A tryptophan on one of the target's helices is the landmark of this binding site. Together with a histidine, two leucines, a proline and a phenylalanine, it forms a largely nonpolar patch, flanked by a strand and by an alanine-rich stretch of helix. The target is a DUF4440 domain-containing protein from Actinomycetes, and the binder is a helical minibinder of 79 residues.

The target sequence is: MNAHDTETEPFAGLHAHLAAYVTAFNAGDAQAVDQVYEEASVVVPSPGVPMTGPARAAATAHLLSWGLPIEAALRHVYVCGDIALLIVDWAIRGTAPDGTAVDLSGTSTDVVRQGPDGRWCYVIDNPFGTAMPESGAG

The starting binder is: SARARILPVVRAVKRARAAGLDVPEVRRVAVSAHRRELRASGPGVKVTRKEYWLFMRPLSGVMFEDDEALDRLERELER

A model of the two together, with the target as the first chain:
Amino acid sequence: MNAHDTETEPFAGLHAHLAAYVTAFNAGDAQAVDQVYEEASVVVPSPGVPMTGPARAAATAHLLSWGLPIEAALRHVYVCGDIALLIVDWAIRGTAPDGTAVDLSGTSTDVVRQGPDGRWCYVIDNPFGTAMPESGAG
Amino acid sequence: SARARILPVVRAVKRARAAGLDVPEVRRVAVSAHRRELRASGPGVKVTRKEYWLFMRPLSGVMFEDDEALDRLERELER
């Protein structure tokens, strides 16, 4: 039994959401990645540095440019109506074709919302969760 | 160090903005400059959280077209 709450229907859709993100990311498909976000969604690629719109898309494109897979595991899911909080352990590790070595990981605290079509989409994508900014990083 | 690698990125970004490049082009300049600095630092240097978070600051300045933020960051990194 997976470590999930007891509600099967919203849980299946939330797993589908994370799977769609991971599949799109690992395919390098920026358009498919964008489809799992609400248009007005916020990503926080660095603690305290929220990004929306074209900036959010650019932050995604940067991660995709390495051509390295993301691994993600759903640790906890908390559902309240059409809103859910996801706690996800993730990592991007390896060496990109251009020689860039990457060792990036975190535990995200993400907010997703269920739309009229039943799909869950990111409202807040916060990959580093409660991590504190380091000196000089902002 | 991450600071030493990101200072040239900020400078390259500022030059690209002054040359009139649009936001996607300046972003590409930032990414390219950062990759150059990583290679120049030699084998064993990885993009970890510290490196990634610091790189996100000039990228944020580019994306929001915030030249004052870029100027402040440059001064901060020069200290």

Every structure and every verdict on binding here comes from computation rather than measurement. Each variant is built on the best design so far, the incumbent, and compared with it.

At the outset, the binder's third helix lays Tyr52 against the nonpolar patch, including target Trp66. In the preceding loop, binder Val47 makes backbone hydrogen bonds with the target's strand, while Arg35 on the second helix forms a salt bridge with target Asp98.

The first variant changes arginine 35, tryptophan 53 and leucine 54 to glutamate, and methionine 63 to tryptophan. Our model suggests that this set greatly hinders recognition of the target. No reliable bound arrangement emerges, so we can reason only from the old contacts. Glutamate at 35 would face the like charge of target Asp98, and the binder also gives up the Trp53 ring against target Pro47 and Phe128 and the flexible Met63 against target Met51. No single substitution can be blamed.

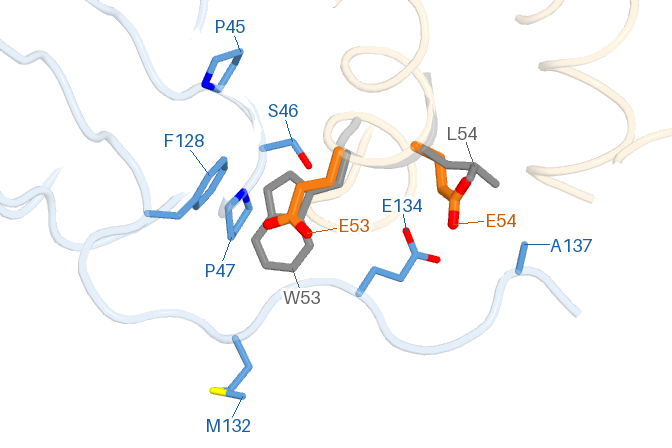
Tryptophan 53 and leucine 54 to glutamate, with old side chains in gray, new ones in orange, and target residues including Pro47, Phe128 and Glu134 in blue. Each close-up shows one of several predicted models, with close polar atoms joined by dashes; the discussion ignores those that don't recur across predictions.

On the matter of arginine 27 to phenylalanine, valine 47 to arginine, lysine 50 to tyrosine and methionine 56 to glutamine, predicted binding suffers badly. Again the binder cannot be placed with confidence. In the incumbent, Val47 rests against target Trp66 and Val102, a nonpolar setting that may suit a long, charged arginine poorly, although the other three changes could contribute.

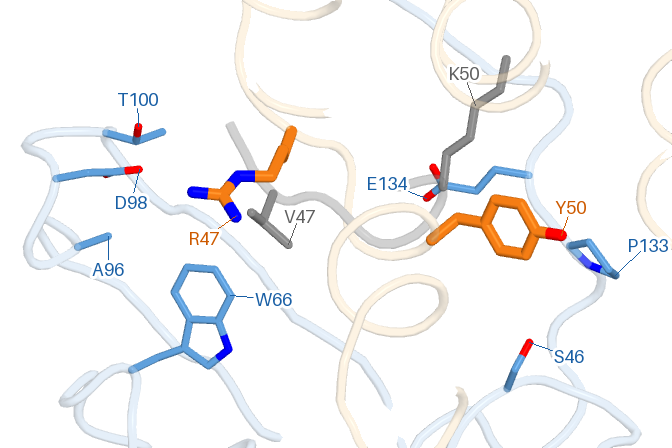
Valine 47 to arginine and lysine 50 to tyrosine, with target Trp66, Asp98 and Glu134.

Once arginine 27 goes to proline, lysine 46 to leucine, arginine 49 to valine and arginine 57 to leucine, the binder is expected to bind far more loosely. Its position on the target becomes uncertain. All four original residues touch the target, and proline tends to disrupt helices such as the one holding position 27, so several causes are plausible.

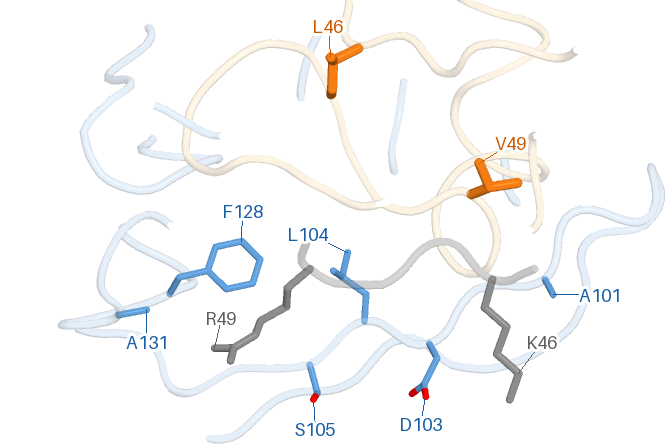
Arginine 49 to valine and lysine 46 to leucine, overlaid on the incumbent's pose, with target Ala101, Asp103 and Phe128.

Tyrosine 52 to aspartate is a large predicted loss for binding. The tyrosine nestles among target Pro45, His62, Leu63, Trp66, Leu104 and Phe128, whereas the aspartate variant yields no trustworthy complex. A short carboxylate probably leaves this space unfilled and is costly to remove from water.

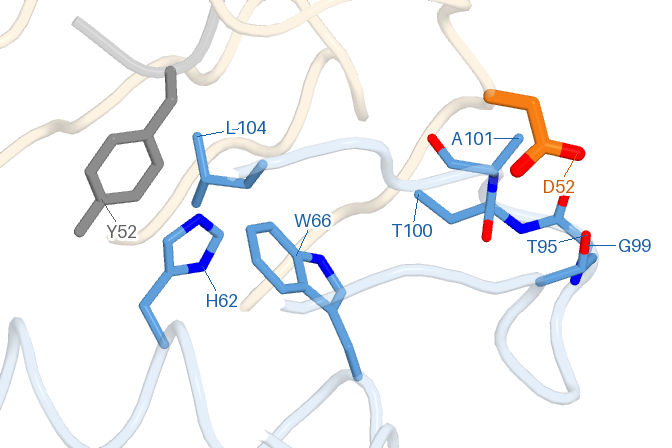
Tyrosine 52 to aspartate, overlaid on the incumbent's pose, with target His62, Trp66 and Leu104.

The binder bearing arginine 57 to asparagine is modelled to engage the target far less tightly than the incumbent does. From the third helix, Arg57 hydrogen bonds to the backbone of target Gly136. Asparagine may be too short to do the same, but there is no dependable structure in which to check.

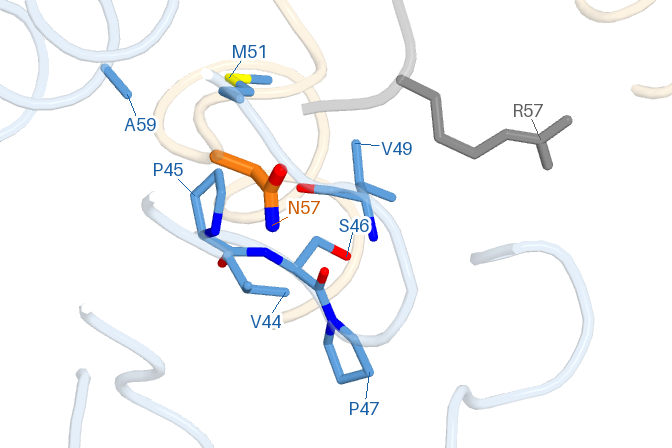
Arginine 57 to asparagine, overlaid on the incumbent's pose, with target Pro45, Ser46 and Met51.

Our model suggests that phenylalanine 55 to lysine hinders recognition of the target. The phenylalanine, also on the third helix, leans on target His62, which the lysine only grazes. The binder shifts, gaining some packing elsewhere while its Met63 loses target Ala55. Either the missing ring or the added charge could be responsible.

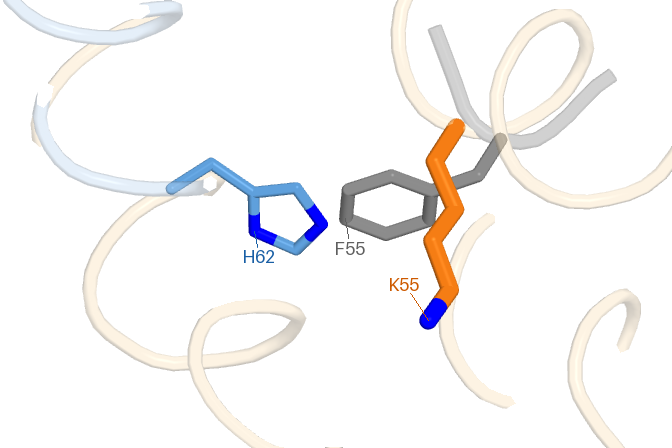
Phenylalanine 55 to lysine, with target His62.

With tryptophan 53 to asparagine, predicted binding is essentially unaffected. The small amide loses the tryptophan's reach to target Ala131 and Glu134, but still meets Ser46, Pro47 and Phe128 and adds a hydrogen bond to Ser46. Binder Arg3 and Arg57 also gain hydrogen bonds to the target's backbone. Polar contacts appear to make up for lost bulk, and the starting design remains the incumbent.

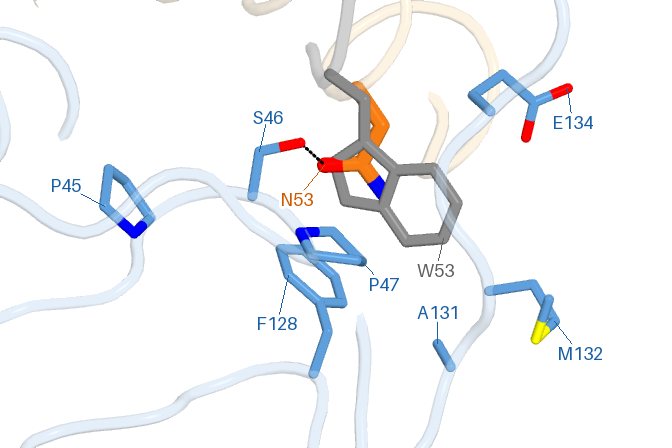
Tryptophan 53 to asparagine, with target Ser46, Pro47 and Phe128.

Once arginine 57 is changed to histidine, the binder is predicted to hold the target much more loosely. As with asparagine, no convincing bound arrangement is found. Both replacements are shorter than arginine and largely uncharged, which suggests that reach, positive charge or both matter here.

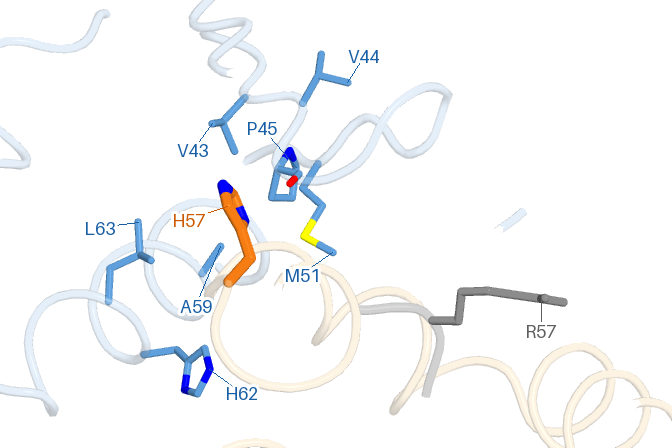
Arginine 57 to histidine, overlaid on the incumbent's pose, with target Pro45, Met51 and His62.

Arginine 49 to glutamine is a large gain for computed binding. Near the start of the third helix, glutamine keeps the arginine's contact with target Phe128 and adds a hydrogen bond to the backbone of target Ser105. Its neighbours benefit too: binder Lys50 forms a salt bridge with target Glu134, Trp53 trades its Glu134 contact for a backbone hydrogen bond to target Ser46, and Met56 reaches target Met51. The shorter, neutral side chain may let the helix seat better. This variant becomes the incumbent.

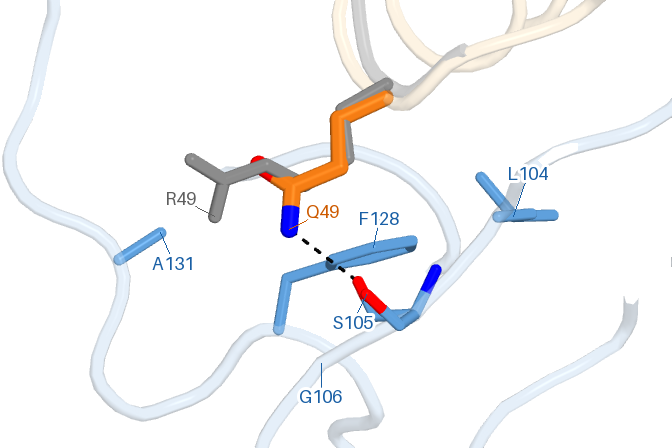
Arginine 49 to glutamine, with target Leu104, Ser105 and Phe128.

The binder bearing methionine 56 to glutamine is expected to engage the target about as tightly as the incumbent does. Glutamine keeps target Pro45 and Ser46 but lets go of Met51 and His62, and the polar contacts just gained by binder residues 49, 50 and 53 disappear. New packing by binder Val23, Pro24 and Arg27 along the target's helix may compensate. The methionine stays.

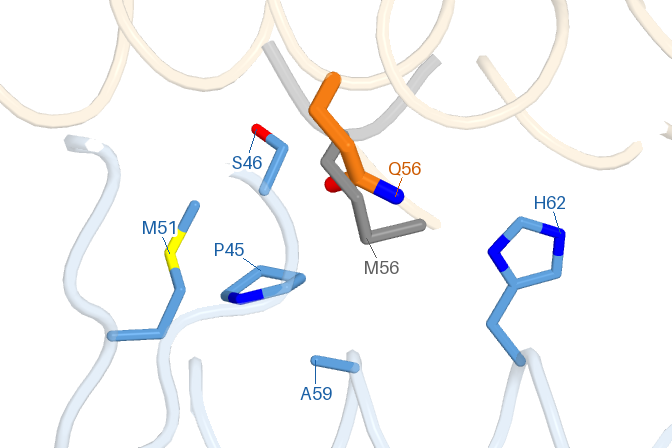
Methionine 56 to glutamine, with target Pro45, Ser46, Met51 and His62.

Our model suggests that tryptophan 53 to phenylalanine strongly hinders recognition of the target. Phenylalanine covers much the same surface, but the backbone hydrogen bond to target Ser46 is gone, and binder Met56 parts from target Met51 and His62. These losses do not fully explain the result, since the previous variant tolerates them.

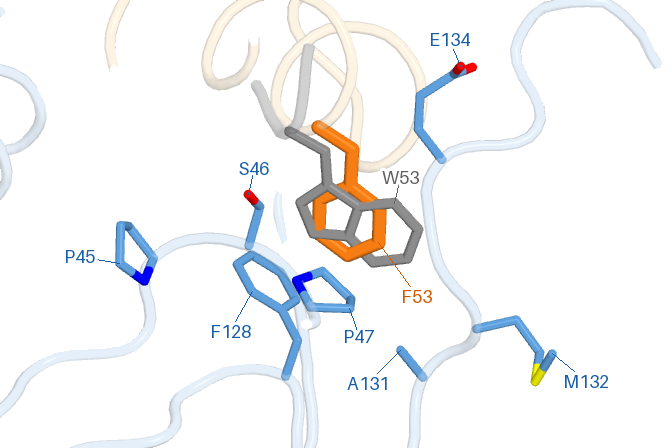
Tryptophan 53 to phenylalanine, with target Ser46, Pro47, Phe128 and Glu134.

As for tryptophan 53 to glutamine, predicted binding improves. Glutamine preserves the backbone hydrogen bond to target Ser46 and the packing against Ser46, Pro47 and Phe128. Binder Gln49 gains a further hydrogen bond with target Ser105, and Met56 exchanges target Ser46 for Ala59, although Lys50 loses its salt bridge and Arg35 a hydrogen bond to target Ser65. Taken with the asparagine result, this suggests that a neutral amide suits this partly polar spot and a ring is unnecessary. Gln53 joins Gln49 in the incumbent.

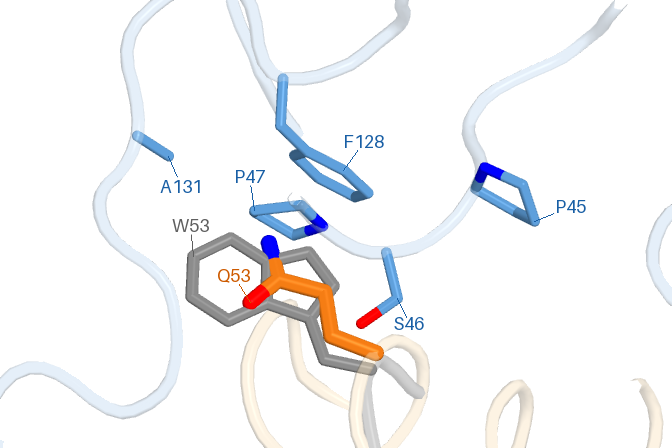
Tryptophan 53 to glutamine, with target Ser46, Pro47 and Phe128.

Once arginine 27 is changed to tyrosine, the modelled binder binds far more loosely. On the second helix, tyrosine keeps the contact with target Ala58 and adds Ala59. Other nearby packing appears, but on the third helix Met56 loses target Ala59 and His62, and Leu59 loses target Met51. The ring may be competing with that helix for the same surface, so a local gain in contact can carry a cost elsewhere.

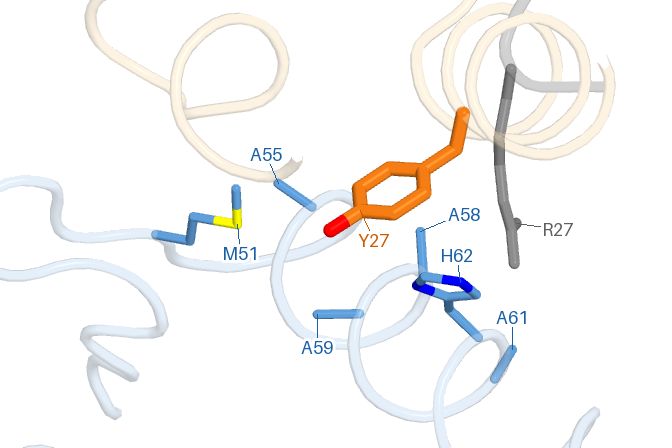
Arginine 27 to tyrosine, with target Ala58, Ala59 and His62.

The combination of arginine 28 to glutamate, proline 58 to valine, phenylalanine 64 to tyrosine and glutamate 76 to valine is a predicted gain for binding. Of the new residues, only Tyr64 touches the target steadily. It retains the ring's packing against target Met51 and Ala55 and adds hydrogen bonds to the backbone and side chain of Thr52, as a hydroxyl can by both donating and accepting. Binder Gln49 meanwhile loses its extra hydrogen bond to target Ser105. The tyrosine is an attractive explanation, but removing a proline from the third helix could also help, and the effects are not separated. All four substitutions are carried forward.

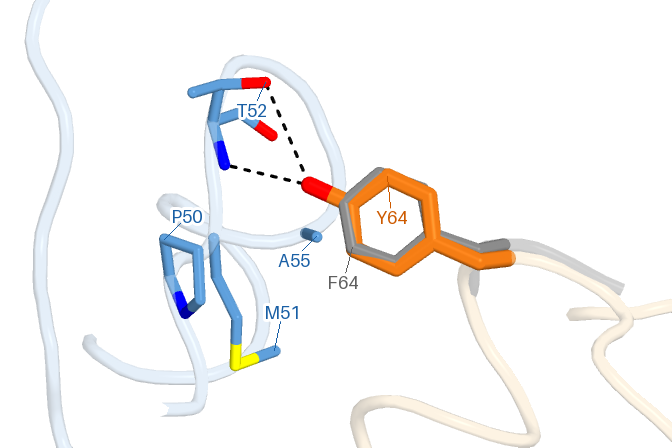
Phenylalanine 64 to tyrosine, with target Met51, Thr52 and Ala55.

The binder bearing phenylalanine 55 to serine is computed to engage the target about as tightly as the incumbent does. Serine scarcely reaches target His62, while binder Leu59 picks up target Ala59. The ring thus seems dispensable, and the earlier lysine result may reflect charge or length, though that variant had a different background. Phe55 is retained.

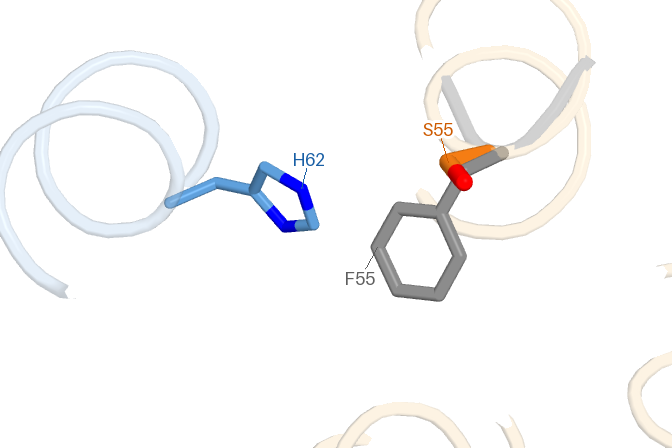
Phenylalanine 55 to serine, with target His62.

Our model suggests that lysine 46 to arginine does not appreciably affect recognition of the target. From the binder's loop, either side chain lies against target Ala101 and Asp103, as befits two long, positively charged residues. The incumbent keeps its lysine.

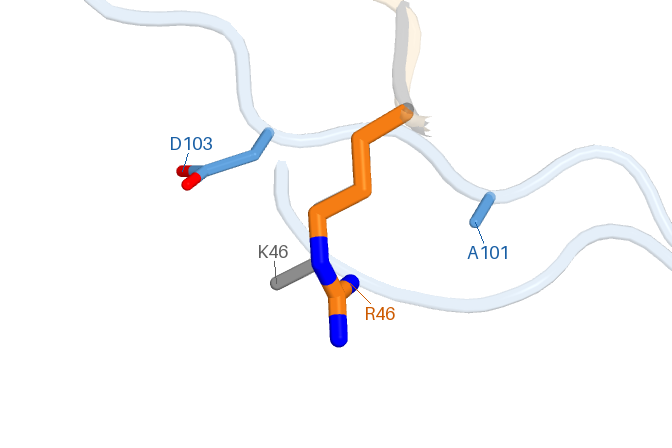
Lysine 46 to arginine, with target Ala101 and Asp103.

When lysine 46 to arginine is combined with tyrosine 52 to glutamine, methionine 63 to glutamate and tyrosine 64 to leucine, predicted binding suffers. Binder Arg46 now forms a salt bridge with target Asp103, and Gln52 hydrogen bonds to target His62 and Trp66. However, position 52 no longer touches target Pro45, Leu63 or Phe128, Glu63 loses target Pro54, and Leu64 makes no lasting contact. The new polar bonds apparently fail to repay the lost packing and the lost hydrogen bonds to target Thr52. Since Arg46 alone is neutral, suspicion falls on the other three substitutions as a group.

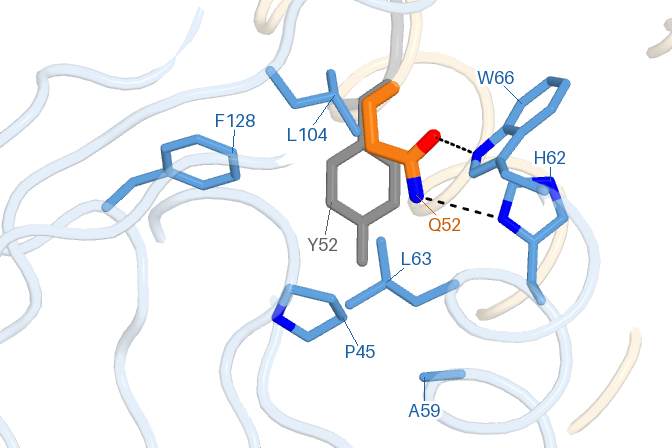
Tyrosine 52 to glutamine, with target His62, Trp66, Leu104 and Phe128.

The best design overall therefore carries Glu28, Gln49, Gln53, Val58, Tyr64 and Val76. It is predicted to bind far better than the starting design, and its interface is modelled with confidence.

Its sequence is: SARARILPVVRAVKRARAAGLDVPEVREVAVSAHRRELRASGPGVKVTQKEYQLFMRVLSGVMYEDDEALDRLERVLER

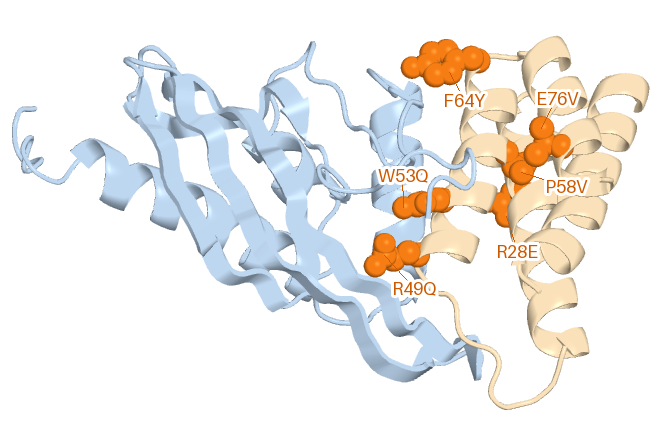
The whole final complex, with the target in pale blue, the binder in pale orange and the side chains that differ from the start as orange spheres.

The predictions favor a binder whose third helix carries most of the interface, with tyrosine at 52 filling the patch around target Trp66. On either side they favor neutral amides: glutamine at 49 to bond with the backbone of target Ser105, and glutamine at 53 beside target Ser46 and Pro47. Farther along, binder Met56, Leu59 and Met63 cover the target's helix and adjoining loop, and tyrosine at 64, favored as part of a group, reaches target Thr52. The best design also keeps Val47 paired with the target's strand and Arg35 opposite target Asp98, though neither is tested alone. There is latitude for arginine at 46, serine at 55 and glutamine at 56.

The predictions also favor keeping arginine at 27 and 57. They argue against tyrosine at 27, asparagine or histidine at 57, aspartate at 52, phenylalanine at 53 and lysine at 55.